# Designing a minibinder for Lysophospholipase L1

The target is Lysophospholipase L1 from Bacteroidota.

Target sequence: MKSKQTKHLLGIPLIFLMLSMGLQDRKSELFVLGDSISEHYGKYLEGYLKEDFSFDRKRDDLGLPKSAGIMRGSNGGDSRSALAYLTERYKDSSFSPDVLLLNCGLHDIKVNPKDGTYQVNSEDYKRNLEAVLALIKDKNVQLVWVRTTAVVDSIHNPPRRKDSFQRHAADVIAYNKIADSLMHEANIPVIDLYTFTRNIGGEISYVDHVHYNDKVRELQAAYIAGSLRSICGKSKK

Starting binder: SIREVVEEYLAVLQEENVDPLDVLDQVYDRVVTLIANGEPYDPAEARELFDRLRKVGGYSKALVDYHLELIQRQYDDERR

The two are predicted to dock like this:
């Protein structure tokens, strides 16, 4: 009658372990900066993350200078607007999120139908993202980049939209390639929302030229929530 | 509210170096976001507000009607 009862040691007091777990599980401050795609998944993302993160995003009530060219409302706009917004916010030392979830690109690639020019061309897109990376380099923040979601040319550019801005699938791919290279070189985690959304049938789920239905928004939010927990070392439930 | 958003951008259209197509895009995005978040929507009010945008921004009737149709469709989908 010999059972080897070897060493389930409680080498650490239970109170100390609970305190350590509590300190590791303190809510991280998440700040979301992105366009209307992020506005749409954001309401579900906040709900999925409520146990591990506080959730905040851009608002107009901060009195930021109009001359900065910052897009209005909760929308982060193009890369120039995102850079301008972050530049102004980081002048206030109380702006110190733990995690910055960032995307821009869909506004940048808008093509003027009159002259074929981009709202933000690829050279400026690169420079603006480089400036964002430089701005936050000495901040105590984890940047997490979200890849820009697809465009379907025939859905975005029907004849009824000929006098509106255009977007092209090839430009999403090209601008994502620029951002991917920059984030890789900077060791920034990337959430591949582009591939995820395509894999769940997002291309047949548009409700207009660029926005997805509510089911896709819920799934996008669940994917981002799981990715953020993995990236930030949070408990997986 | 939808009215407050549209009136804000009617003022923006009076500023220098403003791209009217970018303004219409921003107004549309904010309006459909407000609808998705459950803000009140009145089709007659939306028509009146977008007719003001059309006049001030110089948009074609077809382009304004396109956006109003999308807004109405998204409202109808939200309410089933």
């Amino acid at each position: 009658m010999k059972s080897k009862q070897t060493k389930h040691l409680l080498g650490i007091p239970l109170i100390f372990l609970m305190l350590s777990m509590g300190l590791q599980d303190r809510k991280s401050e998440l700040f979301v900066l992105g366009d209307s795609i992020s506005e749409h998944y954001g309401k579900y993302l906040e709900g999925y993350l409520k146990e591990d993160f506080s959730f905040d995003r851009k608002r107009d009530d901060l009195g930021l200078p109009k001359s900065a060219g910052i897009m209005r409302g909760s929308n982060g706009g193009d890369s120039r607007s995102a850079l301008a917004y972050l530049t102004e916010r980081y002048k206030d030392s109380s702006f110190s999120p733990d995690v910055l979830l960032l995307n821009c690109g869909l506004h940048d690639i808008k093509v003027n139908p009159k002259d074929g020019t981009y709202q933000v061309n690829s050279e400026d897109y690169k420079r603006n993202l480089e400036a964002v990376l430089a701005l936050i380099k000495d901040k105590n923040v984890q940047l997490v980049w979200v890849r820009t979601t697809a465009v379907v040319d025939s859905i975005h550019n029907p004849p009824r939209r000929k006098d509106s801005f255009q977007r092209h699938a090839a430009d999403v791919i090209a601008y994502n390639k620029i951002a991917d290279s920059l984030m890789h070189e900077a060791n920034i985690p990337v959430i591949d929302l582009y591939t995820f959304t395509r894999n769940i049938g997002g291309e047949i789920s548009y409700v207009d030229h660029v926005h997805y239905n509510d089911k896709v928004r819920e799934l996008q939010a669940a994917y981002i929530a799981g990715s953020l927990r993995s990236i930030c070392g949070k408990s997986k439930k | 509210s939808i009215r407050e958003v549209v009136e804000e951008y009617l003022a923006v259209l009076q500023e220098e170096n403003v791209d009217p197509l970018d303004v219409l895009d921003q107004v549309y995005d904010r309006v459909v976001t407000l609808i998705a978040n459950g803000e009140p929507y009145d089709p007659a009010e939306a028509r009146e507000l977008f007719d003001r945008l059309r006049k001030v921004g110089g948009y074609s009737k077809a382009l304004v009607d396109y956006h109003l149709e999308l807004i109405q469709r998204q409202y109808d989908d939200e309410r089933r």

All structures and binding effects here are computed predictions, not measurements, and they may be mistaken.

## Helices 1 and 2 of the binder

Trial 1. Does V32L, in helix 2, rate as positive, negative or null for affinity?

Result: Strongly negative, the prediction says. The binder's Val32 only grazes the target's His211, and with leucine there the complex cannot be modelled reliably. The spot may have little room for a longer side chain.

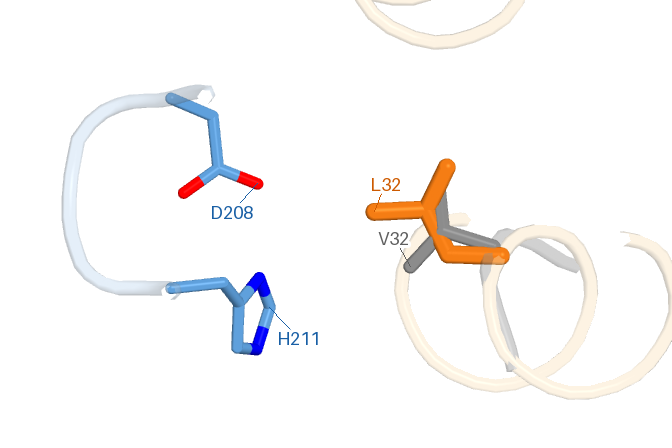
V32L laid onto the earlier pose near the target's Asp208 and His211, with the old side chain gray, the new one orange and target residues blue. In every panel, a dashed line is a polar contact in that particular model; some don't hold up in repeat predictions, and the text doesn't count them.

Trial 2. What does Y28V, in helix 2, do to binding?

Result: Negative, by a large predicted margin. The binder's Tyr28 hydrogen-bonds to the target's Asp208 and rests against both Asp208 and His209. Valine has neither the hydroxyl nor the broad ring, which may be why no dependable binding arrangement emerges.

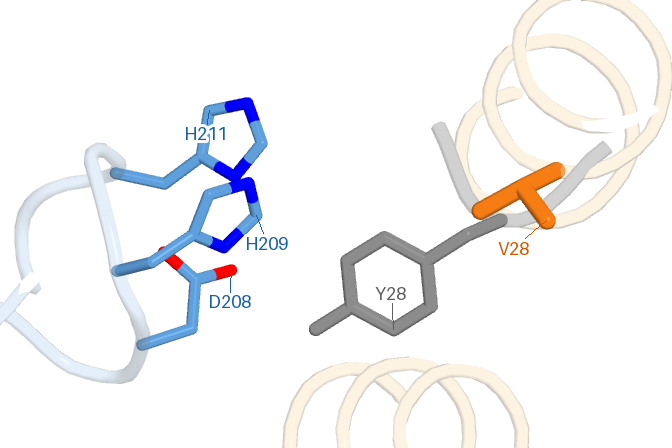
Y28V with the target's Asp208, His209 and His211.

Trial 3. Does D25I, in helix 2, weaken or strengthen the binder's grip?

Result: It is predicted to weaken it greatly. The binder's Asp25 forms a salt bridge, a pairing of opposite charges, with the target's Lys110 and touches Phe165. Isoleucine cannot supply that charge, and the variant's placement becomes uncertain.

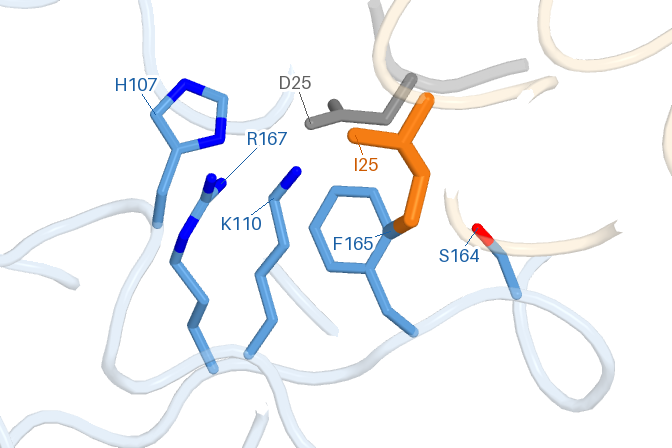
D25I with the target's Lys110, Phe165 and nearby residues.

Trial 4. Is Y9D, in helix 1, positive, negative or null for affinity?

Result: Very negative, most likely. The binder's Tyr9 lies against the target's Arg72. Aspartate could in principle pair with arginine, yet no trustworthy complex results, suggesting that the ring's surface matters more here than an opposite charge.

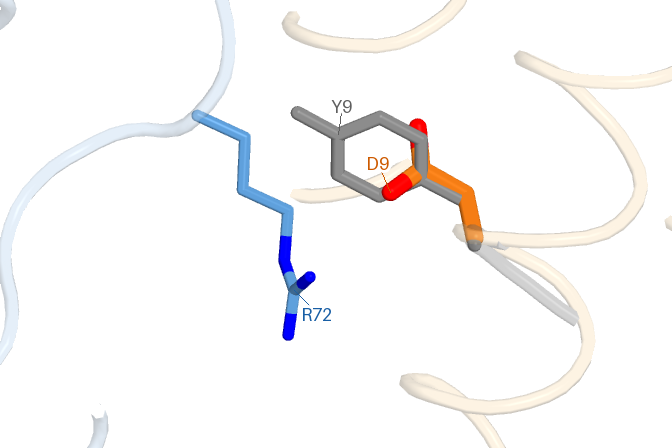
Y9D laid onto the earlier pose beside the target's Arg72.

## The rim of the interface

Trial 5. What is the effect of A62E, in helix 4, on binding?

Result: Positive, as computed. Both alanine and glutamate only brush the target's Arg160, so the contacts do not explain the gain. A negative charge may suit this basic loop, which also holds Arg161 and Lys162. A62E is carried forward in the running best.

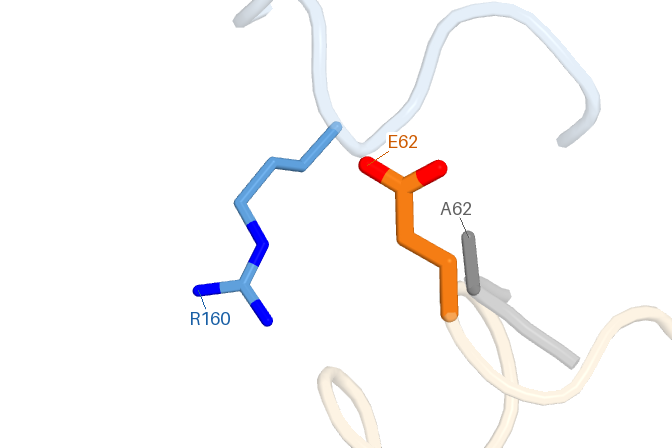
A62E beside the target's Arg160.

Trial 6. Does A36Q, in helix 2, loosen or tighten the hold?

Result: It loosens the predicted hold. The binder's Ala36 has a backbone hydrogen bond with the target's Lys43, whereas glutamine merely skims Arg217. The binder's Thr33 also loses the target's Glu39 and His40, and its Gln74 loses a hydrogen bond to Asp208. Despite new contacts from the binder's Glu62 and Leu63, a small residue seems to seat this helix better.

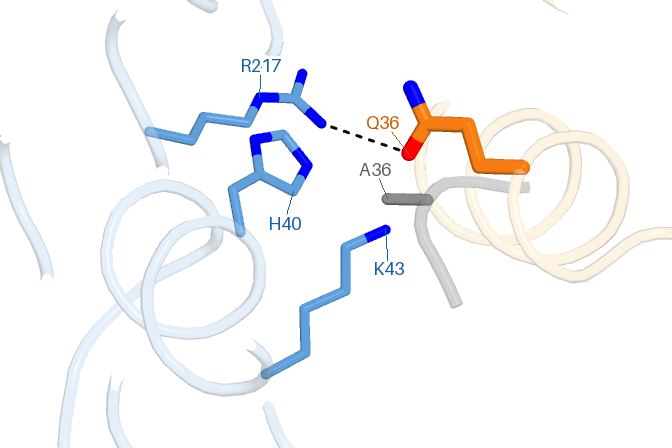
A36Q with the target's His40, Lys43 and Arg217.

## Around the target's Asp208, Lys110 and Arg72

Trial 7. How does Y28E, in helix 2, rate for affinity?

Result: Heavily negative in the prediction. Glutamate trades tyrosine's hydrogen bond and ring contacts for a negative charge close to the target's Asp208, a likely repulsion. The binder's Asp29 gains a hydrogen bond to the target's Asn75 but approaches the like-charged Glu39, while its Thr33 and Ala36 lose their partners.

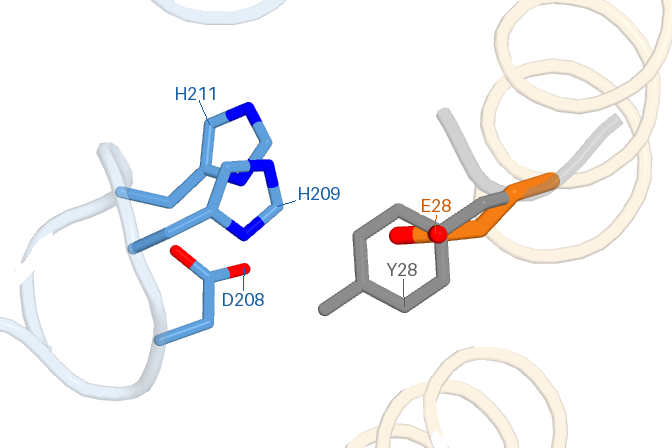
Y28E with the target's Asp208, His209 and His211.

Trial 8. How does Q26F, in helix 2, affect binding?

Result: Negative, with a steep predicted drop. Phenylalanine leans on the target's Met71 just as the binder's Gln26 does, so the contacts leave the loss unexplained. Methionine is often a good partner for a ring, but that is no guarantee of a gain.

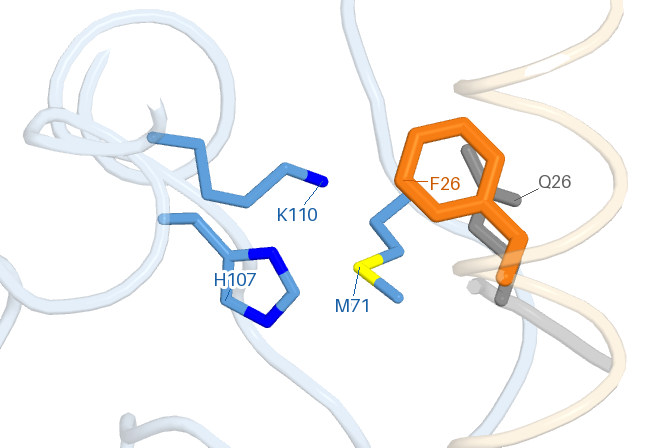
Q26F with the target's Met71, His107 and Lys110.

Trial 9. Is the grip weaker or stronger with D25P, in helix 2?

Result: Much weaker, according to the model. Proline gives up the salt bridge to the target's Lys110 and makes no lasting contact. The binder shifts, its Leu21 and Asp22 leave the target's Phe165, and Asp22 also parts from Lys110. Proline's tendency to disrupt helices probably compounds the missing charge.

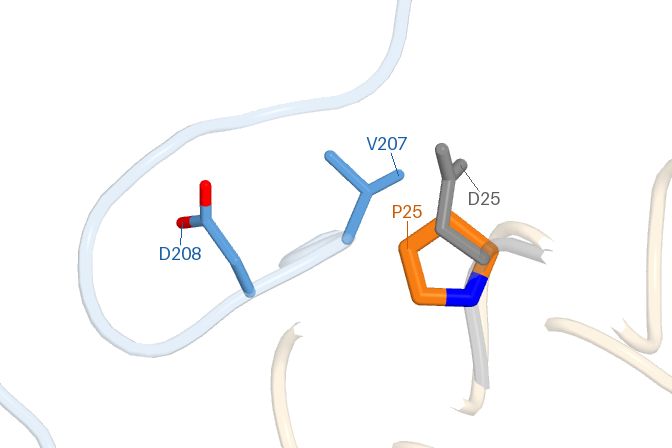
D25P, with the old binder laid onto the new pose and the target's Val207 and Asp208 drawn.

Trial 10. Is Q74D, in helix 4, positive, negative or null for affinity?

Result: Sharply negative, most likely. The binder's Gln74 sits against the target's Val207 and hydrogen-bonds to Asp208, and aspartate keeps neither contact. It is shorter and lacks glutamine's hydrogen-donating amide, making it a poor partner for another acid.

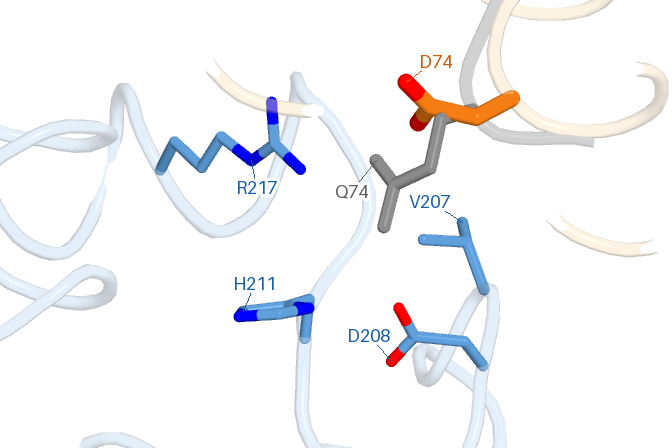
Q74D with the target's Val207, Asp208, His211 and Arg217.

Trial 11. What effect does R30K, in helix 2, have on binding?

Result: A negative one, as predicted. The binder's Arg30 lightly touches the target's Asp60, Arg72 and Gly73. Lysine keeps the charge but no longer reaches Asp60. Arginine's greater length may help, though such faint contacts are thin evidence.

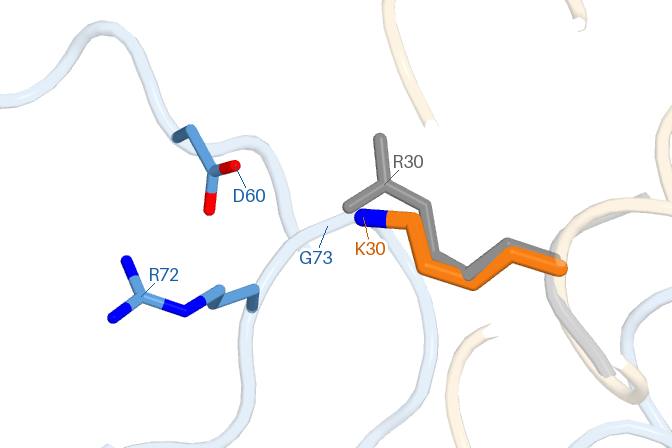
R30K with the target's Asp60, Arg72 and Gly73.

Trial 12. Does D25Y, in helix 2, weaken or strengthen the grip?

Result: The modelled grip weakens greatly. Tyrosine nestles against the target's Ser164 and Phe165, hydrogen-bonding to the serine and to the phenylalanine's backbone. However, the Lys110 salt bridge disappears, the binder's Leu21 leaves the target's Pro113 and Phe165, and its Asp22 leaves Phe165. Isoleucine, proline and tyrosine all remove the charge, which points to its importance.

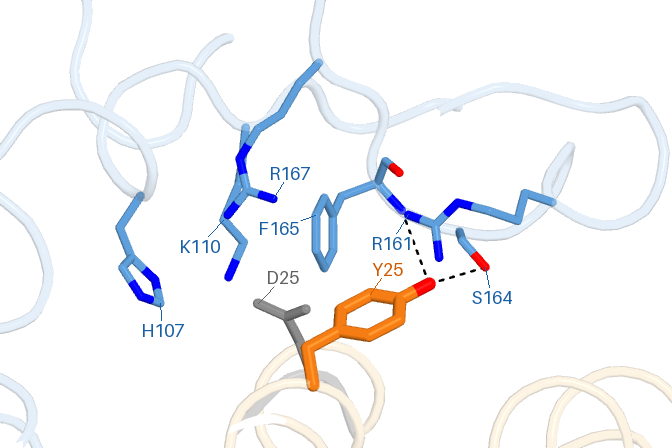
D25Y with the target's Lys110, Ser164, Phe165 and nearby residues.

## Helix 1, position 32 and the end of helix 4

Trial 13. Would you rate E8W, in helix 1, as positive, negative or null?

Result: Negative for predicted affinity. The binder's Glu8 both touches the target's Arg72 and forms a salt bridge with it, while lying near the like-charged Asp60. Tryptophan keeps the touch and removes both charge interactions. The bridge appears to be worth more than this relief and the new contacts along helix 4.

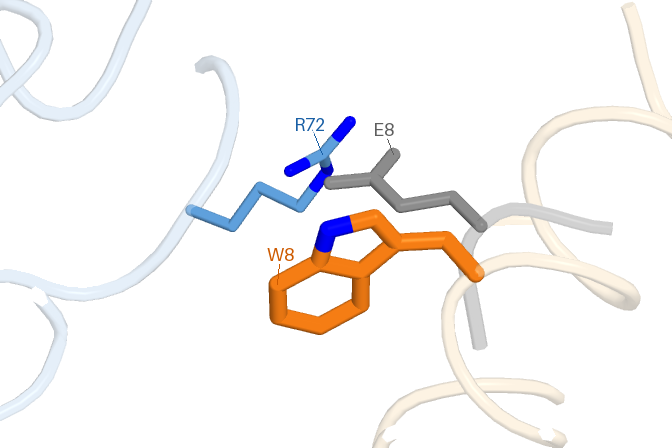
E8W beside the target's Arg72.

Trial 14. What does E78D, in helix 4, do to binding?

Result: Neutral, by prediction. The binder's Glu78 forms salt bridges with the target's Lys43 and Arg217 but sits close to Asp214. The shorter aspartate keeps none of these, so attraction and repulsion may have roughly cancelled. The running best retains glutamate.

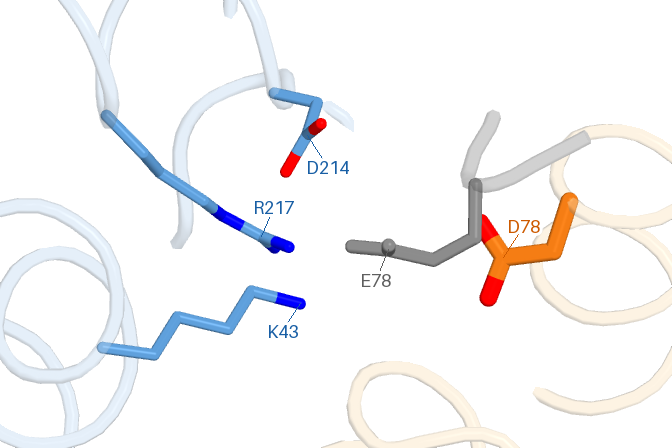
E78D with the target's Lys43, Asp214 and Arg217.

Trial 15. Does V32Q, in helix 2, loosen or tighten the hold?

Result: It is expected to loosen it a great deal. Where valine just brushes the target's His40 and His211, glutamine presses against His211 and hydrogen-bonds to it and Asp208. Meanwhile the binder's Gln74 loses the target's Val207 and Asp208. As with leucine, a longer side chain may crowd this spot.

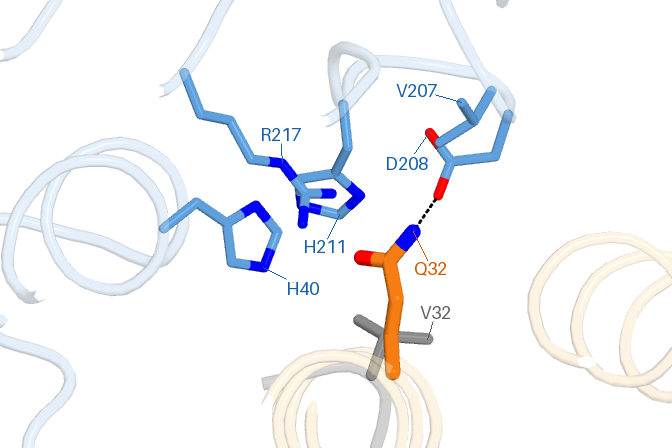
V32Q with the target's Val207, Asp208, His211 and nearby residues.

Trial 16. How does E78R, in helix 4, rate for affinity?

Result: Positive, most likely. Arginine drops glutamate's salt bridges and its repulsion with the target's Asp214, forming no persistent contact itself, while the binder's Ala36 settles against the target's His40. Aspartate shed the same interactions without benefit, so their removal alone cannot explain the gain. Longer-range attraction to Asp214 is one possibility. E78R joins A62E in the running best.

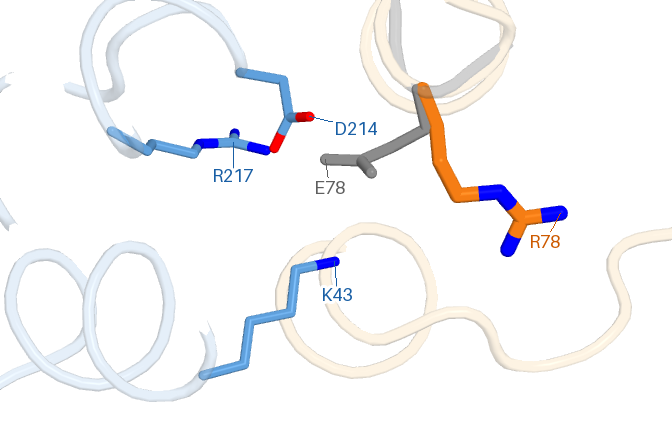
E78R with the target's Lys43, Asp214 and Arg217.

Trial 17. What is the effect of Y9Q, in helix 1, on binding?

Result: Negative, as computed. Glutamine only grazes the target's Arg72, which tyrosine lies firmly against. Farther away, the binder's Gln74 loses a hydrogen bond to the target's Arg217, and its Asp77 leaves Val207 and Asn213. Together with Y9D, this suggests that Arg72 favors a broad ring here.

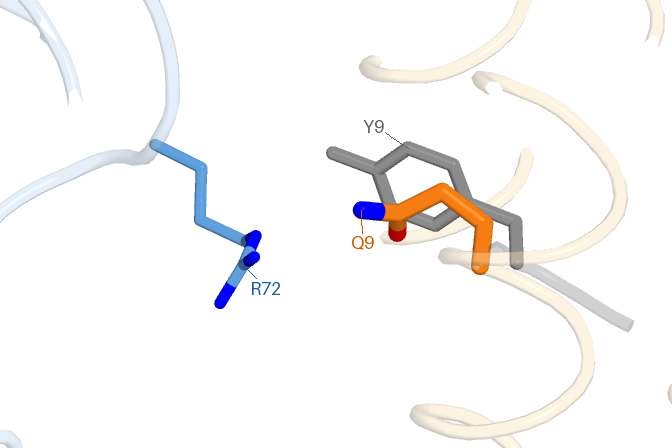
Y9Q beside the target's Arg72.

## The whole interface

The overall best design carries A62E+E78R. It has a confidently modelled interface and is predicted to bind far better than the starting binder.

Final binder: SIREVVEEYLAVLQEENVDPLDVLDQVYDRVVTLIANGEPYDPAEARELFDRLRKVGGYSKELVDYHLELIQRQYDDRRR

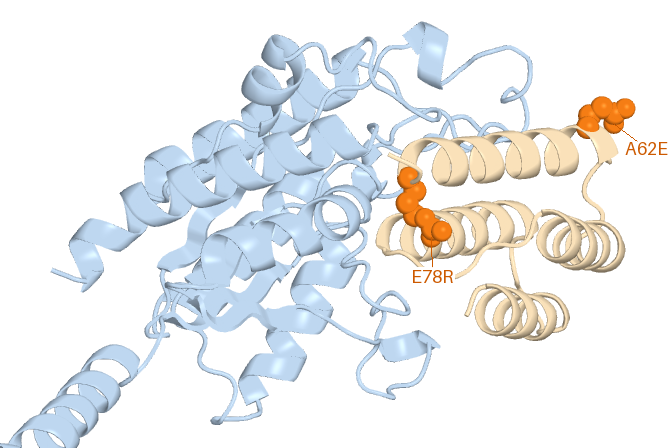
The final complex, with the target pale blue, the binder pale orange and the side chains that differ from the start as orange spheres.

Around the target's Asp208, the predictions favor uncharged hydrogen-bonding partners with enough reach: the binder's Tyr28 and Gln74. The target's Lys110 calls for a negative charge, supplied by the binder's Asp25 alongside Asp22. The target's Arg72 is best served by an acid at binder position 8 and an aromatic ring at position 9.

The predictions also favor small side chains at binder positions 32 and 36, and retaining Gln26 and Arg30. At the rim, Glu62 and Arg78 help for reasons the contacts leave open.

The replacements to avoid are acids facing the target's Asp208, proline within helix 2, and bulkier residues whose new contacts come at the expense of those their neighbors already make.